The target is a thioredoxin domain-containing protein from Xanthomonadaceae.

Target sequence: MKRDAILTWGAIVVLGGLSAWLGWWLGQRALMPDEKPAPPGMVITEIGQPVPELVLPDLRSGEPVTVSGPGRTRLVNYWASWCGPCRKEMPVLDAYARQQGGNGVKVVGIALESPDEALAFLREVPVDFTLLVENPGPGDSSVQLGNRRGILPYTVLVDASGTLLATHYGAFPDPESVQAWVNSNAR

Starting minibinder sequence: DSLFERFRRNIPELIEFLERKFEREEREQEEEEENGIVSLSVNAGQKYLDKLKDPNISEAEKDEALENLEYYGFDEEDYREFLEEYGLDEDQ

Here is the predicted structure of the unmutated complex.
């Protein structure tokens, strides 16, 4: 009698806990946009693979800048001026970039919008890290680097050989969280 | 017929459908921003929708806009809803 009641209550608590966790887990997945299929002929870069050739115009000068291939370890952040969380993150990334110095992680921001839109915002919120620009689309470089949910901000880490090390959806709240993320994935 | 060809033949219906869809999603995007993320689909989709409404659009720009609107504007459920709302699924 008491053993049966204990086992019955134990099962109720476990099933209740699993049901609550499943409901929470399903709700979290429902809040994020679904991944879209890769465009025909596009290969999505996976973690551990080299970033394919990627050359984009500098936002201010228009000169081509190579993002792919060998170089400094790069933190590449995809953003847009109309993206509220991106706007809040820009000073955070600027502070992180200033902490890195000339031999540290290079911060590269890629605006997924017109140059005029990005420049208008940056007059109000200037940052000193490298800024590039790209038109958003099914074949844009954020999609090539795994942004199949089409979410901003989107951040990737590329090592010195040009290999994709990590991807991240959403804004970093402070420079320490950026550093922690880089440290956990820089291997 | 491909969905792209149905869009090309039914541009006024496509514009009407996407205007309602993007207005609804723009309101919903405020909740996503509280969670620290935003979707590209509404903003990029709205820009291509505006291009499609330009009466001076070239055929190349129209095709580009339609391709991008298919990508940004439609999941599988949206395809079905669009075809049903405008009676286009019966032309197969």
């Amino acid at each position: 009698m008491k053993r049966d009641a204990i086992l019955t209550w134990g099962a109720i608590v476990v099933l209740g806990g699993l049901s609550a966790w499943l409901g929470w887990w399903l709700g979290q997945r429902a809040l994020m946009p679904d991944e879209k299929p890769a465009p025909p002929g596009m290969v999505i870069t996976e973690i551990g693979q080299p970033v394919p050739e990627l050359v984009l115009p500098d936002l201010r000068s228009g000169e081509p800048v190579t993002v792919s291939g060998p170089g400094r370890t790069r933190l590449v952040n995809y953003w847009a001026s109309w993206c509220g969380p991106c706007r809040k993150e820009m000073p955070v990334l600027d502070a992180y970039a200033r902490q890195q110095g000339g031999n540290g992680v290079k911060v590269v921001g890629i605006a997924l919008e017109s140059p005029d839109e990005a420049l208008a915002f940056l007059r109000e919120v200037p940052v000193d890290f490298t800024l590039l620009v790209e038109n958003p689309g099914p074949g844009d470089s954020s999609v090539q680097l795994g942004n199949r949910r089409g979410i901003l901000p989107y951040t990737v880490l590329v090592d010195a050989s040009g290999t994709l090390l990590a991807t991240h959806y959403g804004a970093f709240p402070d420079p320490e969280s950026v550093q922690a993320w880089v440290n956990s994935n820089a291997r | 017929d491909s969905l792209f060809e149905r869009f090309r033949r039914n541009i006024p219906e496509l514009i009407e459908f996407l205007e309602r869809k993007f207005e609804r999603e723009e309101r919903e995007q405020e909740e996503e921003e509280e969670n620290g993320i935003v979707s590209l689909s509404v903003n990029a989709g709205q820009k291509y929708l505006d291009k499609l409404k330009d009466p001076n659009i070239s055929e190349a720009e129209k095709d580009e806009a339609l391709e991008n609107l298919e990508y940004y504007g439609f999941d599988e459920e949206d395809y079905r809803e669009f075809l049903e709302e405008y009676g286009l699924d019966e032309d197969q």

All structures and binding effects described here are inferred by computation, not observed in experiments.

## Mutant 1: E33L

The E33L mutant is predicted to lose affinity relative to the template, the best design so far and here the starting sequence. Binder E33, in helix 2, rests against target P85. With leucine, no reliable binding pose emerges, so contacts cannot explain the loss. The template stands.

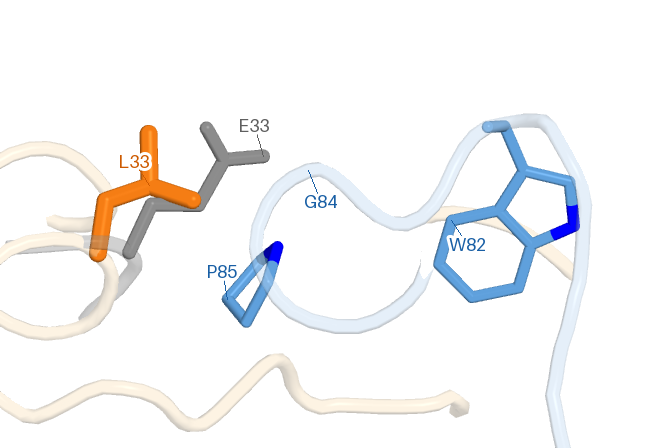
E33L near target W82, G84 and P85, with the old side chain gray, the new one orange and target residues blue. Here and below, any dashes link polar atoms that lie close in one sampled model; a bond that most other predictions lack is treated as absent in the text.

## Mutant 2: E32F+V38L

I read E32F+V38L as a predicted loss for binding. Binder E32 only grazes target L31 and P33, whereas loop residue V38 nestles against target W82, C83, P85 and L152 and shares a backbone hydrogen bond with L152. The mutant cannot be placed with confidence, and neither mutation can be blamed alone. Both are dropped.

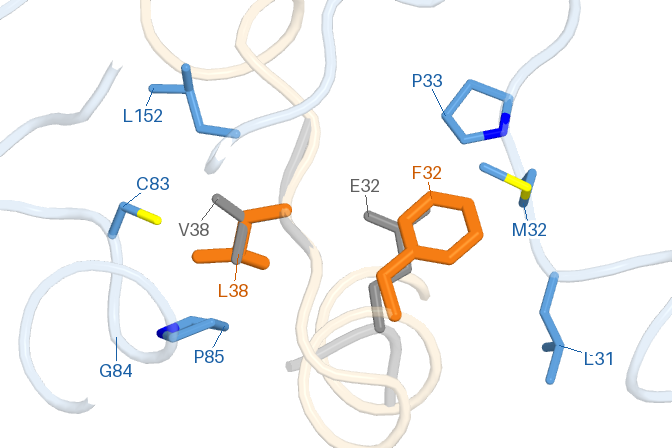
E32F+V38L near target L31, P33, C83, P85 and L152.

## Mutant 3: E32P+I37L

With E32P+I37L, the binder is expected to bind more weakly than the template, which is retained. Binder loop residue I37 lies against target I151. Proline may disturb helix 2, or leucine may fit I151 less well, but the mutant's pose is too uncertain to tell.

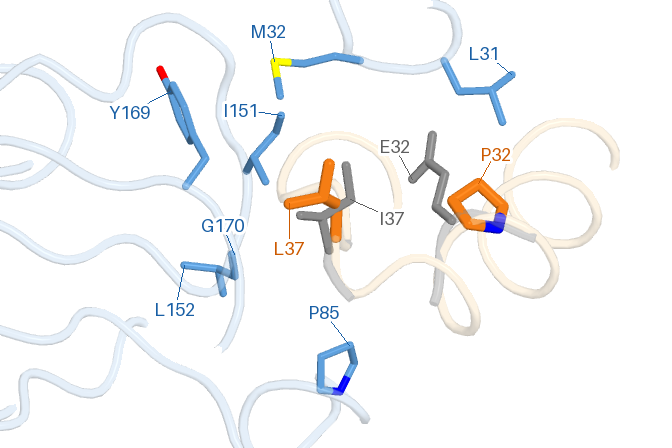
E32P+I37L near target L31, M32 and I151.

## Mutant 4: E33K+L40T

Computed affinity following E33K+L40T turns out lower, and the pair is discarded. Binder L40, in helix 3, contacts target W82, G150 and L152 and forms a backbone hydrogen bond with G150. Threonine offers less nonpolar surface here, while lysine reverses the charge beside target P85. Without a dependable pose, the cause remains open.

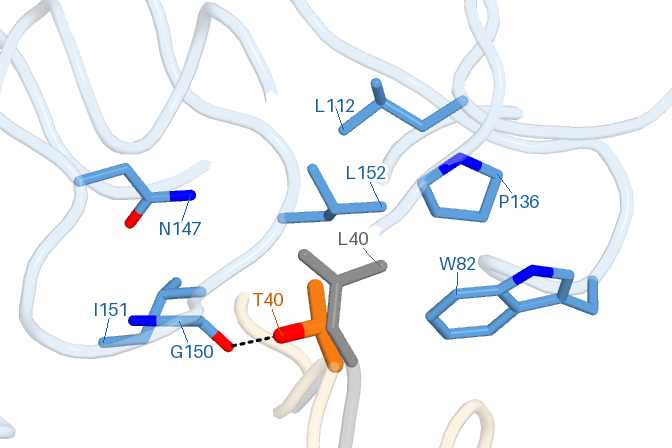
L40T among target W82, G150 and L152.

## Mutant 5: Q29W+Y71F

The Q29W+Y71F mutant is predicted to lose affinity and is not kept. Binder Q29 scarcely reaches target W82, while Y71, in helix 4, leans on target K36 and P138 and hydrogen-bonds to K36 through its backbone. No convincing complex shows whether the added bulk or the missing hydroxyl matters.

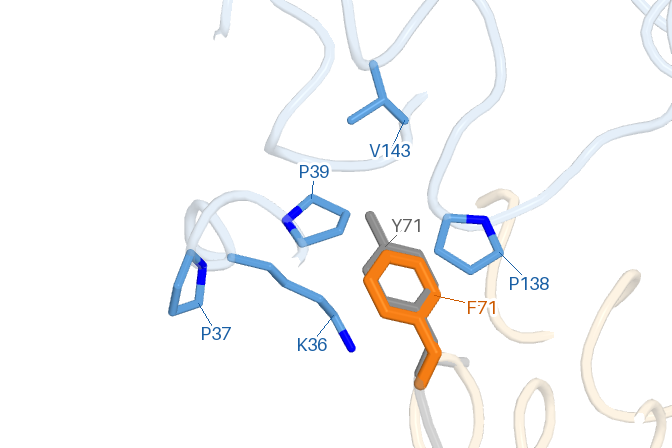
Y71F near target K36, P39 and P138.

## Mutant 6: N68T

By my reading of the prediction, N68T is neutral for binding. Binder N68 skims target P136, G137 and P138, and threonine skims only P138, which suggests a peripheral position. Binder Y71 picks up a contact with target P39 to no evident benefit, and the template is unchanged.

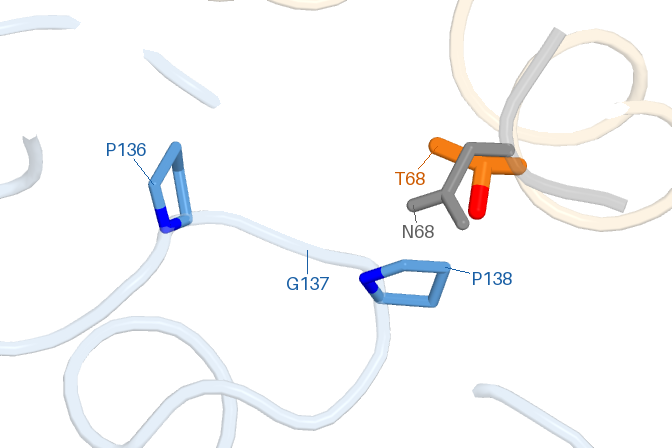
N68T beside target P136, G137 and P138.

## Mutant 7: E32L

With E32L, the binder is modelled to bind more strongly and becomes the new template. Where glutamate only brushed target L31 and P33, leucine settles onto P33. A nonpolar side chain probably suits the proline ring better, enough to outweigh a lost hydrogen bond between binder N43 and target W82. Phenylalanine and proline here came with other mutations, so they do not test this idea cleanly.

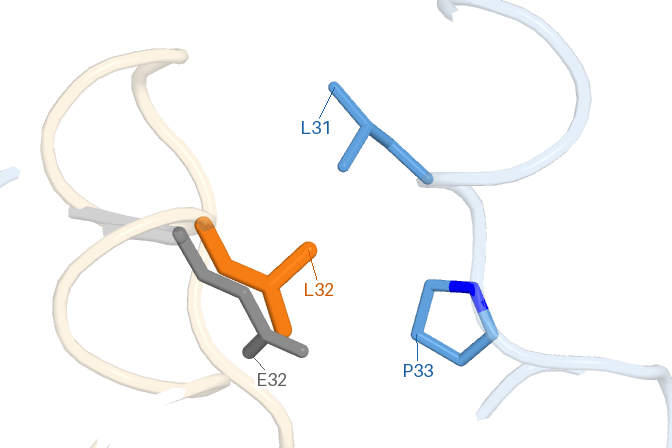
E32L beside target L31 and P33.

## Mutant 8: L40M

Predicted affinity following L40M is essentially unchanged. Methionine preserves the contacts with target W82, G150 and L152, including the backbone hydrogen bond, and also reaches target L112. The site appears to accept either hydrophobic side chain, and the template keeps leucine.

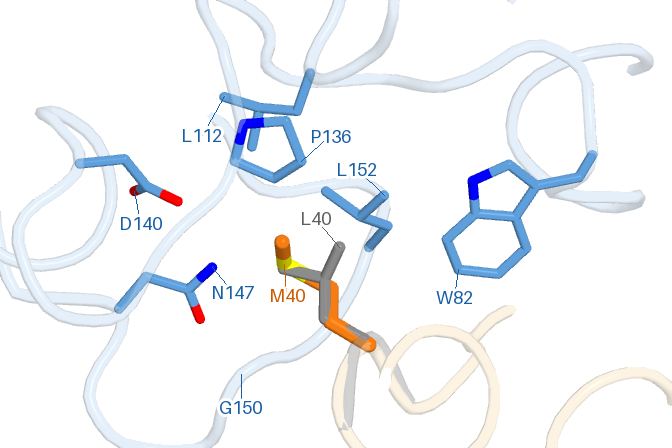
L40M among target W82, L112, G150 and L152.

## Mutant 9: L40M+A44V

The L40M+A44V mutant is predicted to gain affinity, and both mutations are carried forward. Binder A44, in helix 3, has no lasting target contact, but the larger valine reaches target P136. Binder M40 trades target W82 for L112, and binder L32 loses its hold on target P33. Since L40M alone was neutral, the gain most likely comes from valine meeting the nonpolar proline ring, at least with M40 present.

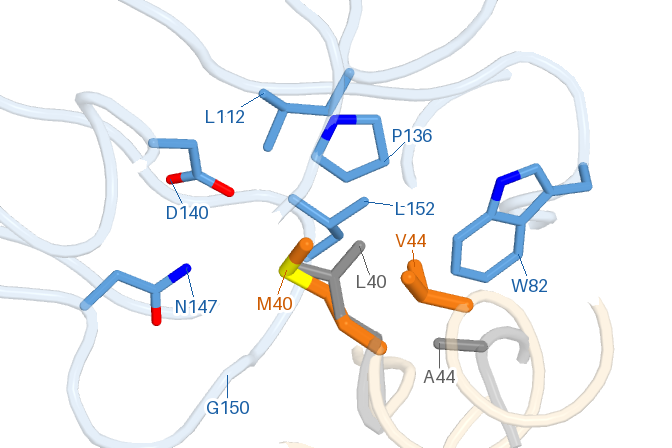
L40M+A44V near target W82, L112, P136 and L152.

## Mutant 10: I37E+V38Q

I take I37E+V38Q to be a large predicted loss for binding, and the template stands. The binder adopts a different pose: position 37 leaves target I151 to contact and hydrogen-bond with target W24, while Q38 has no stable partner and loses the backbone bond to target L152. Making both loop residues polar plausibly spoils their match to this largely nonpolar surface.

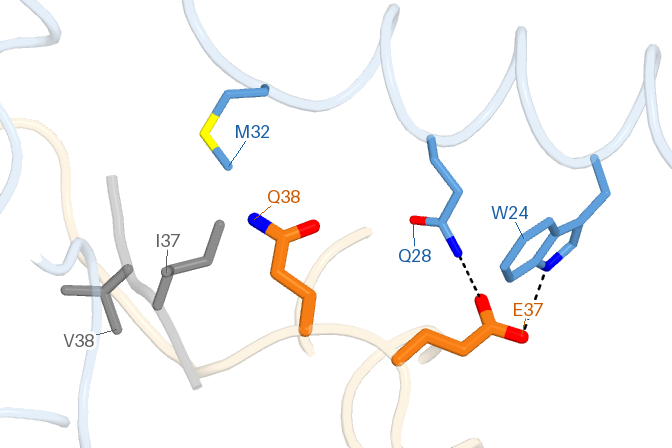
I37E+V38Q near target W24, Q28 and M32, with the old binder laid onto the new pose.

## Mutant 11: V38Q+N43H

With V38Q+N43H, the binder is expected to bind about as strongly as the template, which is retained. Binder Q38 keeps target W82, C83 and P85 and the backbone bond to L152, exchanging packing against L152 for a hydrogen bond to the target G84 backbone. Binder H43 touches and hydrogen-bonds to target W82, as N43 does in the current template. Glutamine can thus be accommodated, which casts suspicion on I37E in the previous mutant without isolating it.

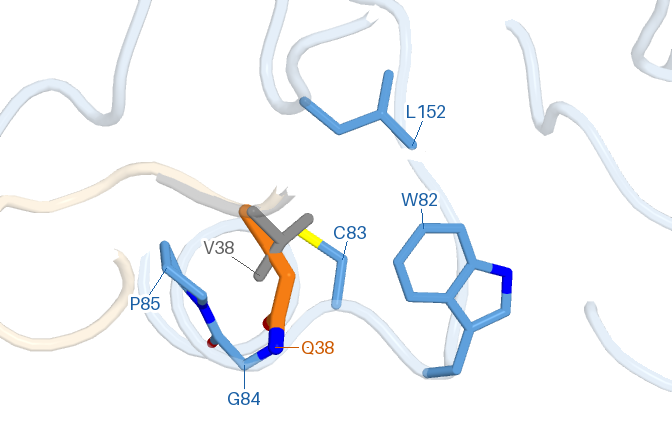
V38Q among target W82, C83, G84, P85 and L152.

## Mutant 12: V38S+D75Y

Computed affinity following V38S+D75Y turns out higher, and this mutant becomes the template. Binder S38 gives up packing against target P85 and L152 but retains W82, C83 and the backbone bond to L152. Binder loop position 75, previously without a steady partner, now lays a tyrosine against target D34 and K36, and binder E33 gains a hydrogen bond to the target G84 backbone. The ring may help by adding surface and removing negative charge near D34, but the two mutations cannot be credited separately.

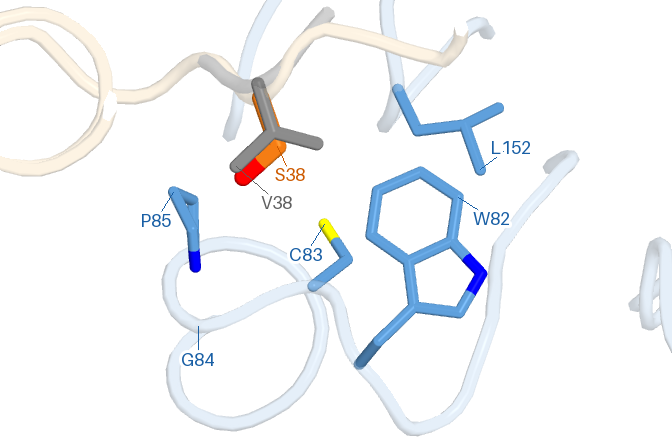
V38S among target W82, C83, P85 and L152.

## Mutant 13: E33K+Y75E

The E33K+Y75E mutant is predicted to lose affinity and is set aside. Binder K33 still touches target P85 but lacks the bond to G84. Binder E75 replaces the tyrosine's packing with a negative charge close to target D34, and binder N35 loses contact with target L31. Repulsion and lost contacts may both contribute.

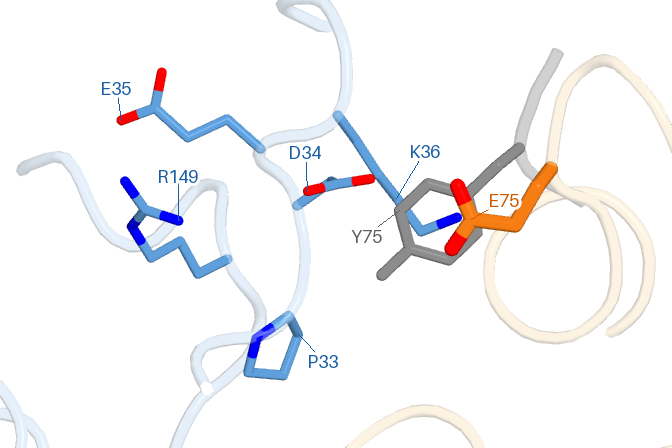
Y75E near target D34 and K36.

## Mutant 14: M40R

As I read the model, M40R is a large loss for binding, so methionine stays. Arginine keeps the template's contacts with target W82, G150 and L152, adding a salt bridge to target D140 and a hydrogen bond to S142. However, it no longer reaches target L112, and binder S38 and V44 lose target W82 and P136, respectively. The new polar bonds apparently cannot repay the cost of fitting a long, charged group into a hydrophobic site.

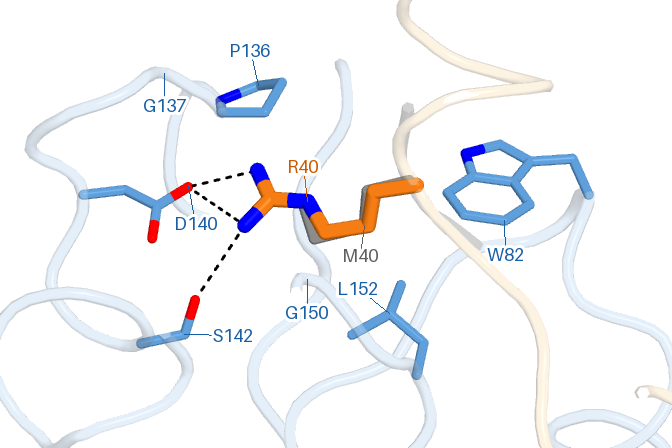
M40R near target W82, D140, S142 and L152.

## Mutant 15: Y71M

With Y71M, the binder is modelled to bind far more weakly than the template, which is kept. Methionine contacts target P39, P138 and V143, while binder N68 gains packing against target P138 and binder Y72 a hydrogen bond to target D140. Target K36, however, loses its packing against position 71 and its hydrogen bonds to the binder backbone at 71 and F74. The tyrosine probably helps hold this lysine in place.

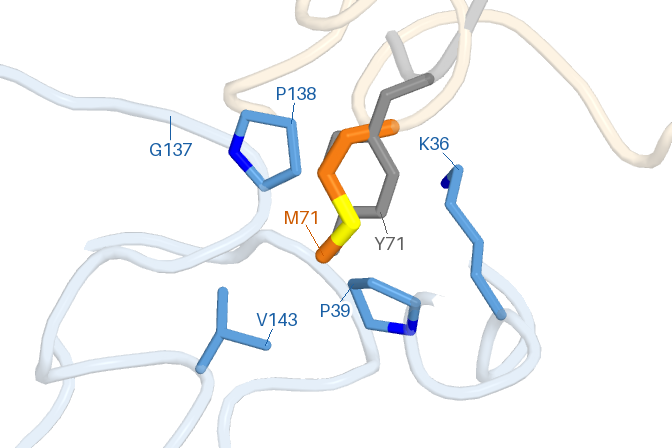
Y71M near target K36, P39, P138 and V143.

## Mutant 16: E31D

Predicted affinity following E31D is about the same, and the template keeps glutamate. Binder E31 rests on target L31, which the shorter aspartate hardly reaches. The bond from binder E33 to target G84 and the contact of binder N35 with target L31 also disappear, suggesting that these interactions contribute little.

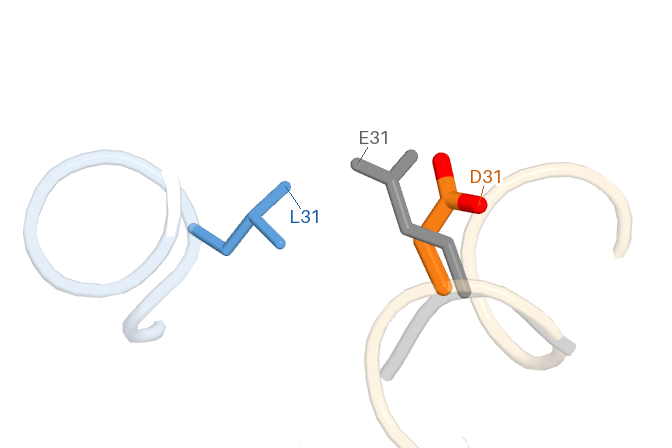
E31D beside target L31.

## The resulting design

The best design overall is mutant 12, which carries E32L+V38S+L40M+A44V+D75Y relative to the start. It is predicted to bind far better than the starting design, with a confidently modelled interface.

Final sequence: DSLFERFRRNIPELIEFLERKFEREEREQEELEENGISSMSVNVGQKYLDKLKDPNISEAEKDEALENLEYYGFYEEDYREFLEEYGLDEDQ

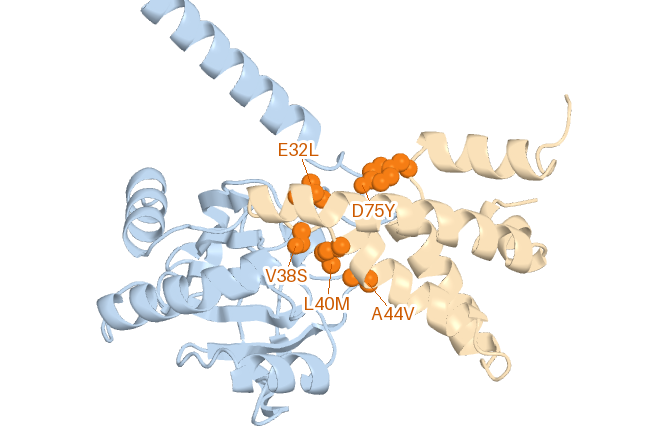
The whole final complex, with the target pale blue, the binder pale orange and side chains that differ from the start as orange spheres.

The predictions favor a binder whose backbone hydrogen-bonds to target A171, L152 and G150 through positions 36, 38 and 40. Around these bonds, they favor nonpolar side chains: I37 against target I151, leucine or methionine at 40 beside target W82 and L152, valine at 44 against target P136, and leucine at 32 near target L31 and P33. Binder position 38 accepts valine, serine or glutamine in combinations that preserve its backbone bond. Tyrosine is preferred at binder position 71, against target K36, and the best design adds another at 75, against target D34 and K36. It also retains binder N43 on target W82 and an untested salt bridge from binder K47 to target E117.

The predictions disfavor leucine at binder position 33, arginine at 40 and methionine at 71. On the weaker evidence of paired mutations, they also disfavor glutamate at 37 or 75. For this target, extra polar bonds do not appear to compensate for disturbed packing around its W82 or a lost grip on its K36.